Biochemist: The target is the EIIA component of a putative Streptococcus PTS system.

Target sequence: METNFLELYLNQDFSSQDDVYHFLAEKLAKENHLTVSEIVTKFIKREKLGNIQIYDRIIMPHFNEQGISNKIIILRTNRVISKWSEQLKNVQLIIALIIDSDVSPQEKEYFQKFIKN

Starting minibinder: NEEMKAIEKMVLKAGEATIDIVGETQGIPKKKVKRMKERFRRKLEKEFKKIRKMGPRATEDHYLKALAKVLEQVLSN

Co-folded model of the target and the binder:
Amino acid sequence: METNFLELYLNQDFSSQDDVYHFLAEKLAKENHLTVSEIVTKFIKREKLGNIQIYDRIIMPHFNEQGISNKIIILRTNRVISKWSEQLKNVQLIIALIIDSDVSPQEKEYFQKFIKN
Amino acid sequence: NEEMKAIEKMVLKAGEATIDIVGETQGIPKKKVKRMKERFRRKLEKEFKKIRKMGPRATEDHYLKALAKVLEQVLSN
């Protein structure tokens, strides 16, 4: 098991969502088949699907992908990002989760129908 | 102090939320996720005790490093 499964970046000087997502995407693209642009898009798409705030000043951006390397990246900014998005304010701790999906949609649906019977 | 208690609560909630999301995404049975969170809480409290003994030298950075350490231990097996 590699020691970079979980990465911690303290004392960062990010000022916006865009700064944070590009920082994350640059690191993730080096280990995966996705480009920086694709990764930023996946974070933004997931954020539109539901609230990523888990506690005051803490957000948990995340997405899953088949065959991607599992990664947790914890970022803390020195200053609060006062406007993360139109919906989110005052972000200071970012816990990004990139998770390998272990079940295809077809397998999950088949299994659910089988259990029902 | 009150500031450190708030940091500990923040760290606990962040770690539990991480385990919940990992469990949901990877299809881990809910009973196993509960056990992972119990293990996380136990290990995290041991780290908190060490940090509290530092007295005035304890910082938020110490707590965030503890969060990272314990999450890695719990999620890696």

Structural biologist: All structures and binding effects here are computed, not measured.

Biochemist: The first variant makes the binder swaps Leu64Lys and Ala68Ser in helix 3. Leu64 rests against the target's Leu10, Arg76 and Leu93, while Ala68 grazes Leu6, Leu8 and Ile74. What happens?

Structural biologist: Predicted binding is much weaker, with no reliable placement of the binder. Burying a charge among leucines is a likely cause, though serine could contribute.

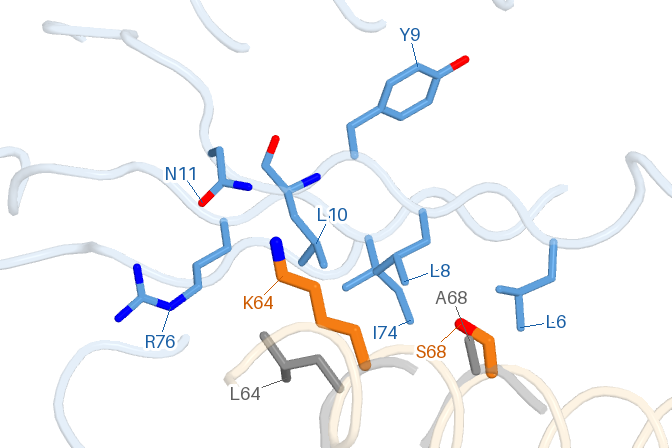
Leu64Lys and Ala68Ser overlaid on the earlier pose near target Leu8, Leu10 and Arg76, with old side chains gray, new ones orange and target residues blue. Each close-up shows one of several predicted models, with close polar atoms joined by dashes; the text goes by what most predictions agree on, which may be fewer bonds.

Biochemist: What about Met10Lys, Ile19Leu and Ile21Ala in helix 1? Met10 touches the target's Tyr55, Ile58 and Leu93, Ile21 touches Met60, His62 and Leu97, and Ile19 has no lasting contact.

Structural biologist: Predicted binding is essentially unchanged, so the starting design stays. Lys10 keeps target Tyr55 and Ile58, while Ala21 hardly reaches the surface. The binder shifts, its Ala17 losing target Met60 and its Val22 gaining Leu97, which may compensate.

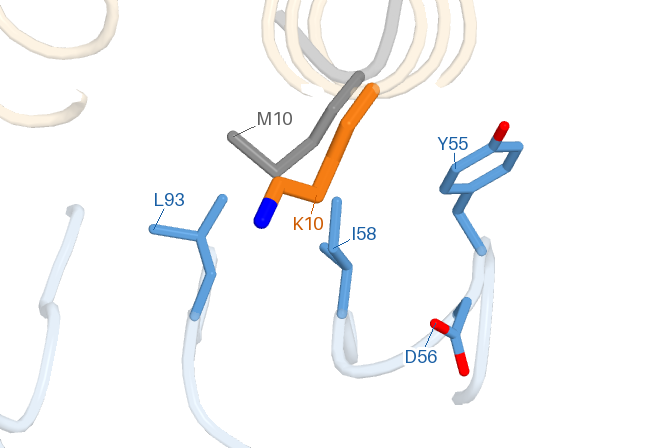
Met10Lys beside target Tyr55, Ile58 and Leu93.

Biochemist: And Lys9Tyr, Val22Met and Gln26Asn, also in helix 1? Lys9 grazes target Tyr55, while Val22 brushes Ile99 and Gln26 leans on it.

Structural biologist: They make predicted binding far weaker. No dependable complex emerges, so contacts cannot say which swap is responsible.

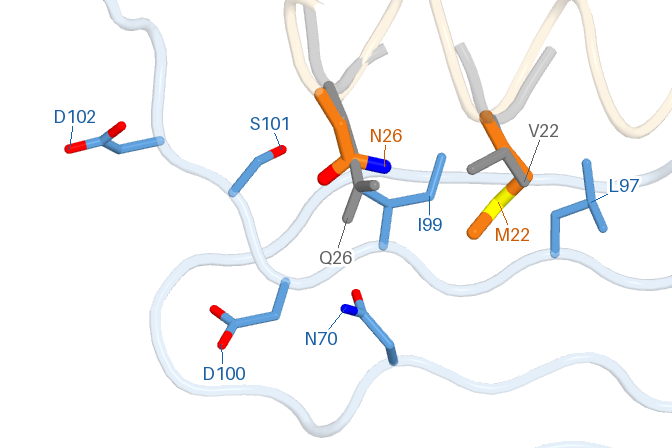
Gln26Asn and Val22Met near target Leu97 and Ile99.

Biochemist: In helix 3, Lys65 lies against the target's Leu8 and Leu10, and Glu72 against Phe5. How do Lys65Arg and Glu72Lys fare?

Structural biologist: Predicted binding is much stronger, and this becomes the best design so far. Both positions keep their partners, leaving the gain unexplained by contacts alone.

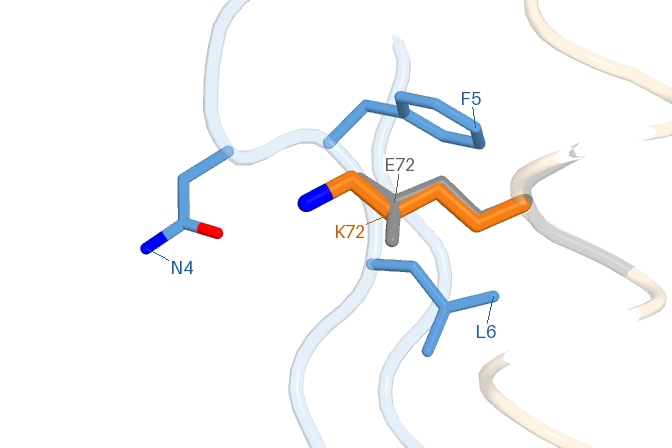
Glu72Lys near target Phe5, with the old binder overlaid on the new pose.

Biochemist: What if Arg65Lys reverses just the swap beside target Leu8 and Leu10?

Structural biologist: Much weaker predicted binding follows. Lysine touches the same leucines, but the binder shifts. Arginine therefore matters, at least alongside Lys72, perhaps because its broad, flat end covers that patch better.

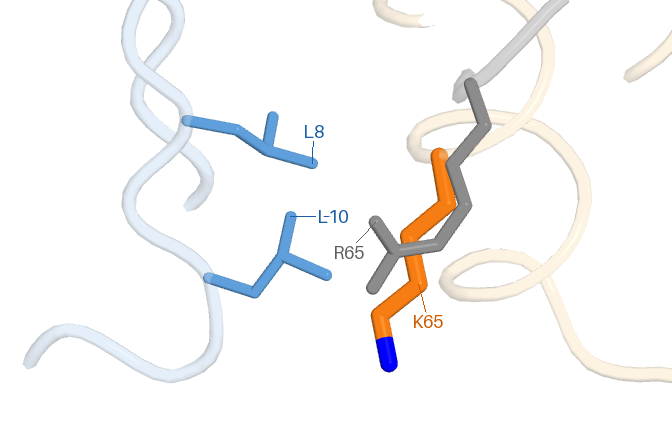
Arg65Lys beside target Leu8 and Leu10.

Biochemist: Ala17 in helix 1 sits against target Ile54. What does Ala17Phe do?

Structural biologist: It leaves predicted binding far weaker. The ring still meets Ile54, but binder Thr18, Ile21 and Thr25 lose target Leu97, His62 and Asn64, respectively. Its bulk probably props the helix away.

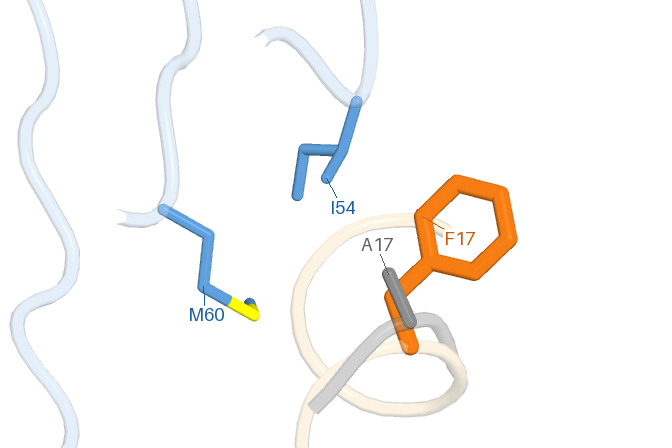
Ala17Phe near target Ile54 and Met60.

Biochemist: How about Lys32Thr with Asp61Trp? Lys32 in helix 2 has no stable partner, and Asp61 in helix 3 touches target Leu10.

Structural biologist: Predicted binding becomes much weaker, and the binder's position is uncertain. Tryptophan may be too large there, but the swaps are not separated.

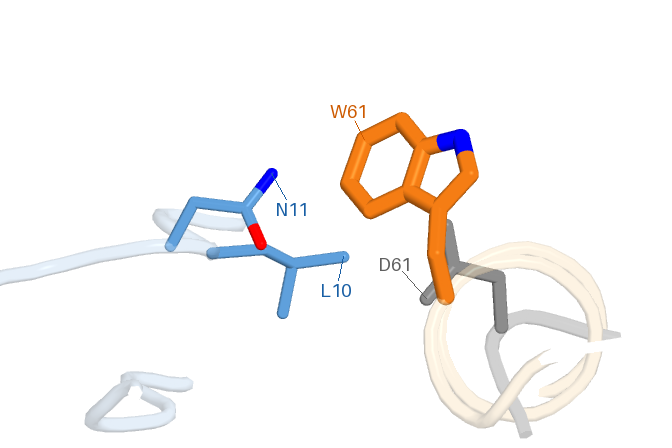
Asp61Trp beside target Leu10 and Asn11.

Biochemist: And Leu64Phe alone, where leucine meets target Leu10, Arg76 and Leu93?

Structural biologist: That variant is predicted to bind far more weakly. Phenylalanine keeps those neighbors, which suggests that a flat ring fits them less well than branched leucine.

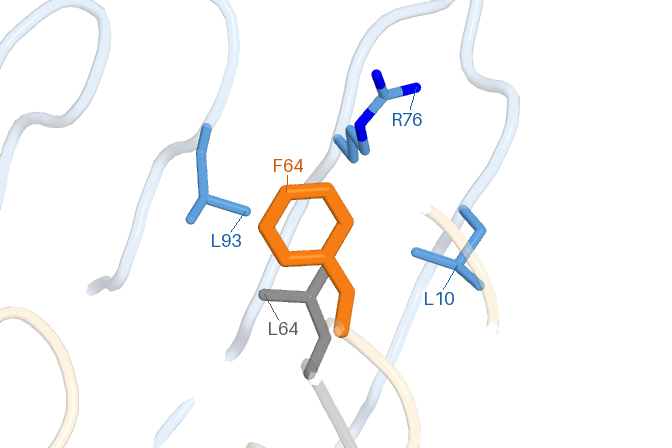
Leu64Phe among target Leu10, Arg76 and Leu93.

Biochemist: What about Leu64Tyr at that site, plus Leu71Val further along helix 3, where leucine touches target Leu6?

Structural biologist: Again, predicted binding is much weaker. Both retain their partners, and binder Lys72 gains a hydrogen bond to the backbone of target Thr3. An awkward ring, a shorter valine or both may outweigh it.

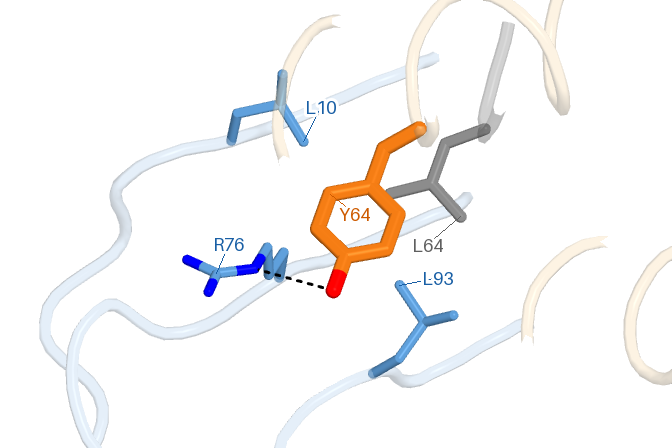
Leu64Tyr among target Leu10, Arg76 and Leu93.

Biochemist: Suppose Lys32His, at a position without steady contact, accompanies Arg65Lys, beside target Leu8 and Leu10?

Structural biologist: The pair gives far weaker predicted binding and no trustworthy arrangement. Losing arginine could suffice, judging from that swap alone.

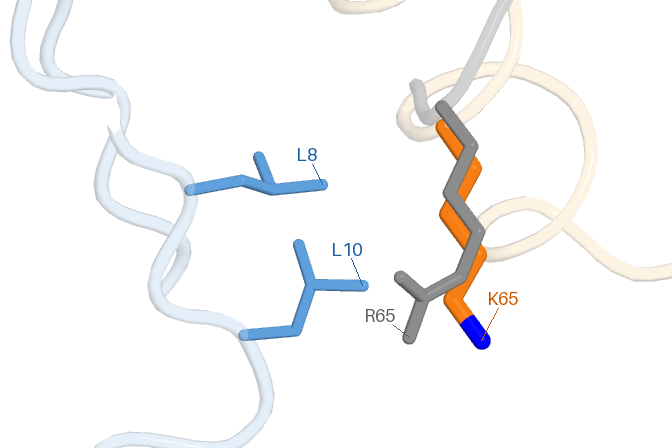
Arg65Lys near target Leu8 and Leu10.

Biochemist: What of Leu64Asp and Leu71Met, replacing the leucines against the target's Leu10 patch and Leu6, respectively?

Structural biologist: Predicted binding is much weaker, without a well-defined complex. Although target Arg76 is nearby, burying aspartate among leucines is probably costly. Methionine's share is unknown.

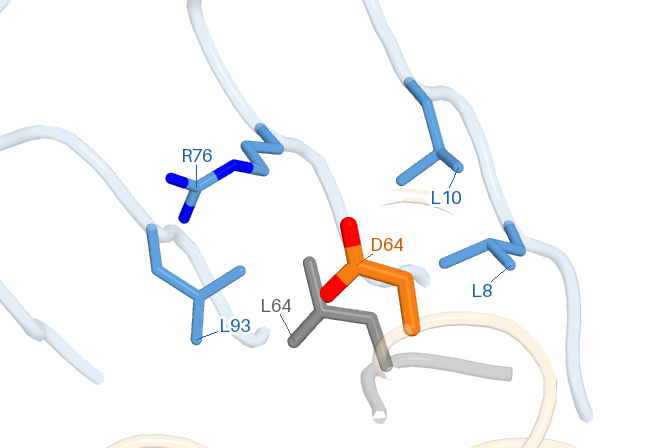
Leu64Asp near target Leu10, Arg76 and Leu93.

Biochemist: Thr18 in helix 1 contacts target Leu97, and Ser76 in helix 3 skims Phe5. What comes of Thr18Tyr with Ser76Ile?

Structural biologist: Far weaker predicted binding, with no convincing placement. Tyrosine may crowd the target's strands, though either swap could be responsible.

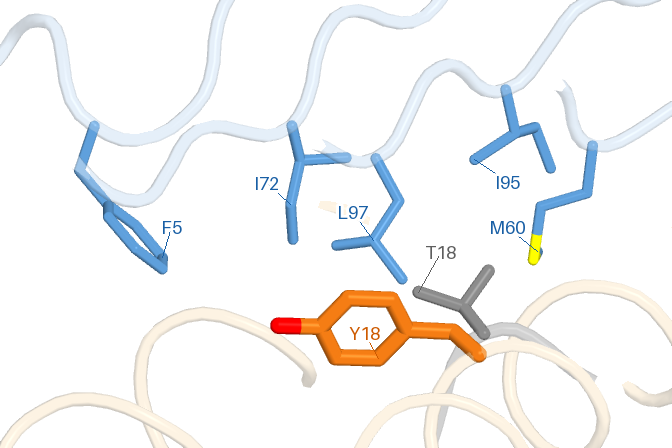
Thr18Tyr near target Met60, Ile95 and Leu97.

Biochemist: And Asp61Leu alone, where aspartate touches target Leu10?

Structural biologist: Predicted binding turns out much weaker, although leucine keeps Leu10 and adds target Arg76. Aspartate's charge or polarity may better suit this spot near the target's Asn11 and Arg76.

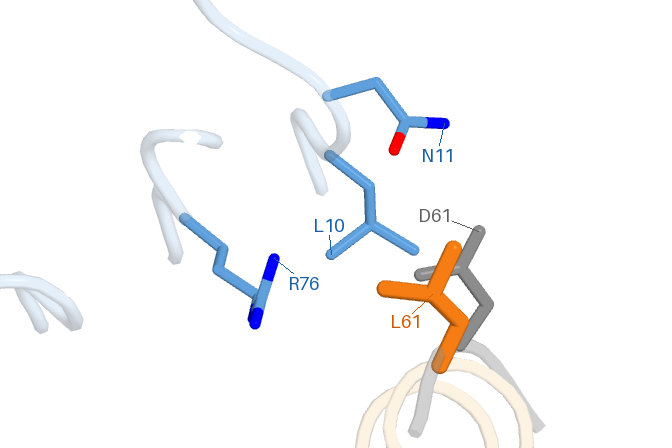
Asp61Leu beside target Leu10, Asn11 and Arg76.

Biochemist: Ala14 in helix 1 lightly contacts target Ile54, Ile58, Met60 and Ile95. How does Ala14Ser do?

Structural biologist: Predicted binding is stronger, making this the best design so far. Serine keeps those light contacts, while binder Val22 picks up target Met1. A subtle repositioning is possible, but the reason is unclear.

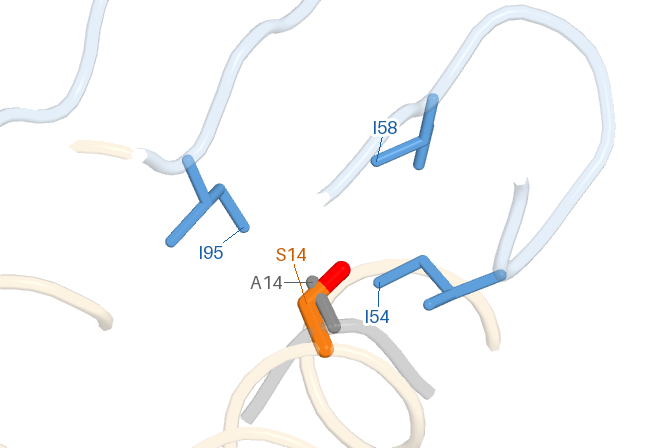
Ala14Ser near target Ile54, Ile58 and Ile95.

Biochemist: What if Ser14Ala undoes that, together with Ile21Arg and Gln26Leu? Ile21 lies on target Met60, His62 and Leu97, and Gln26 on Ile99.

Structural biologist: This gives stronger predicted binding, and all three swaps carry forward. Arg21 keeps isoleucine's partners despite the like charge of target Arg46 nearby. Leu26 brushes target Ile99, Val103, Pro105 and Tyr110, and Ala14 touches only lightly. Binder Val22 trades target Met1 for Leu97, while Thr18 loses target Leu97 and Thr25 loses target Asn64. Arginine's long stem and the added leucine may suit this nonpolar surface, but no single swap can be credited.

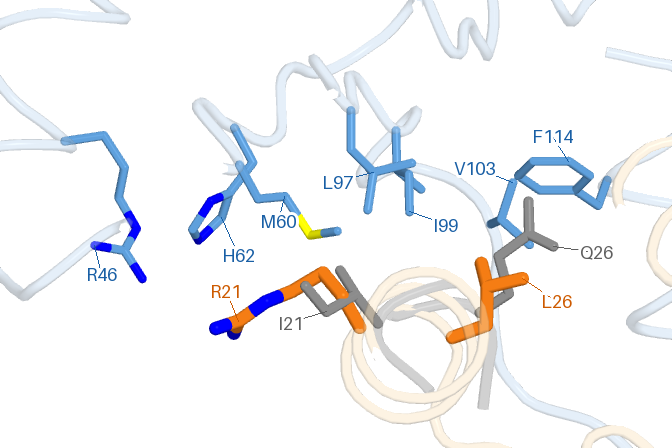
Ile21Arg and Gln26Leu near target Arg46, Met60, His62, Leu97 and Ile99.

Biochemist: How about Leu64Gly with Lys72Ile? Leu64 meets target Leu10, Arg76 and Leu93, and Lys72 now lies along Phe5 and Leu6.

Structural biologist: Predicted binding is far weaker, and the binder has no clear resting place. Glycine probably leaves a cavity and loosens the helix, while isoleucine's effect is not isolated.

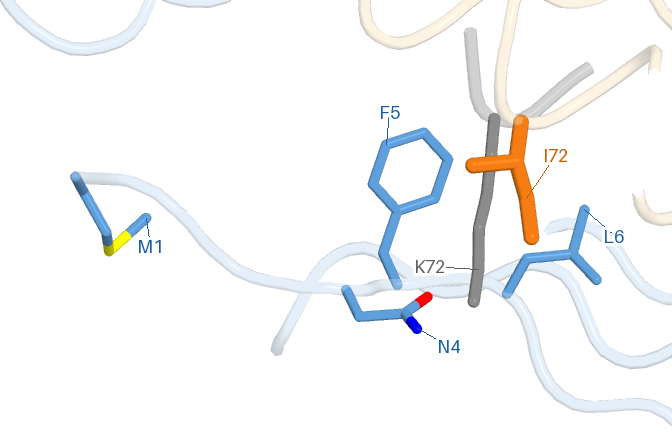
Lys72Ile near target Phe5 and Leu6.

Biochemist: Which design is best overall?

Structural biologist: The one carrying Ile21Arg, Gln26Leu, Lys65Arg and Glu72Lys. Its predicted binding is much stronger than the starting design's, and its interface is modelled with confidence.

Final sequence: NEEMKAIEKMVLKAGEATIDRVGETLGIPKKKVKRMKERFRRKLEKEFKKIRKMGPRATEDHYLRALAKVLKQVLSN

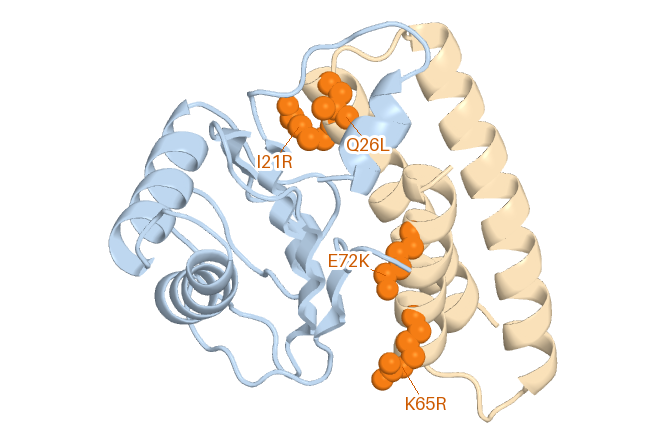
The final complex, with the target pale blue, the binder pale orange and side chains that differ from the start as orange spheres.

Biochemist: So what does this target want from a binder?

Structural biologist: The predictions favor two helices covering its largely nonpolar strands and neighboring loops. On binder helix 3, they favor leucine at 64 against target Leu10, Arg76 and Leu93, arginine at 65 across Leu8 and Leu10, and aspartate at 61, which in the final model hydrogen-bonds to target Asn11. Binder Glu60 forms a salt bridge with target Arg76, while Leu67, Leu71, Lys72 and Leu75 cover the target's Ile74, Leu6 and Phe5.

On helix 1, they favor a small residue at 17 against target Ile54, with binder Met10 and Lys13 resting on target Tyr55. Position 21 appears more tolerant, accepting alanine or arginine alongside other swaps.

They argue against phenylalanine at 17 or 64, leucine at 61 and lysine at 65. Tyrosine, glycine and charged residues at 64 also look unfavorable, though only paired swaps show this. Even on such a greasy surface, fit appears to matter more than added hydrophobic bulk.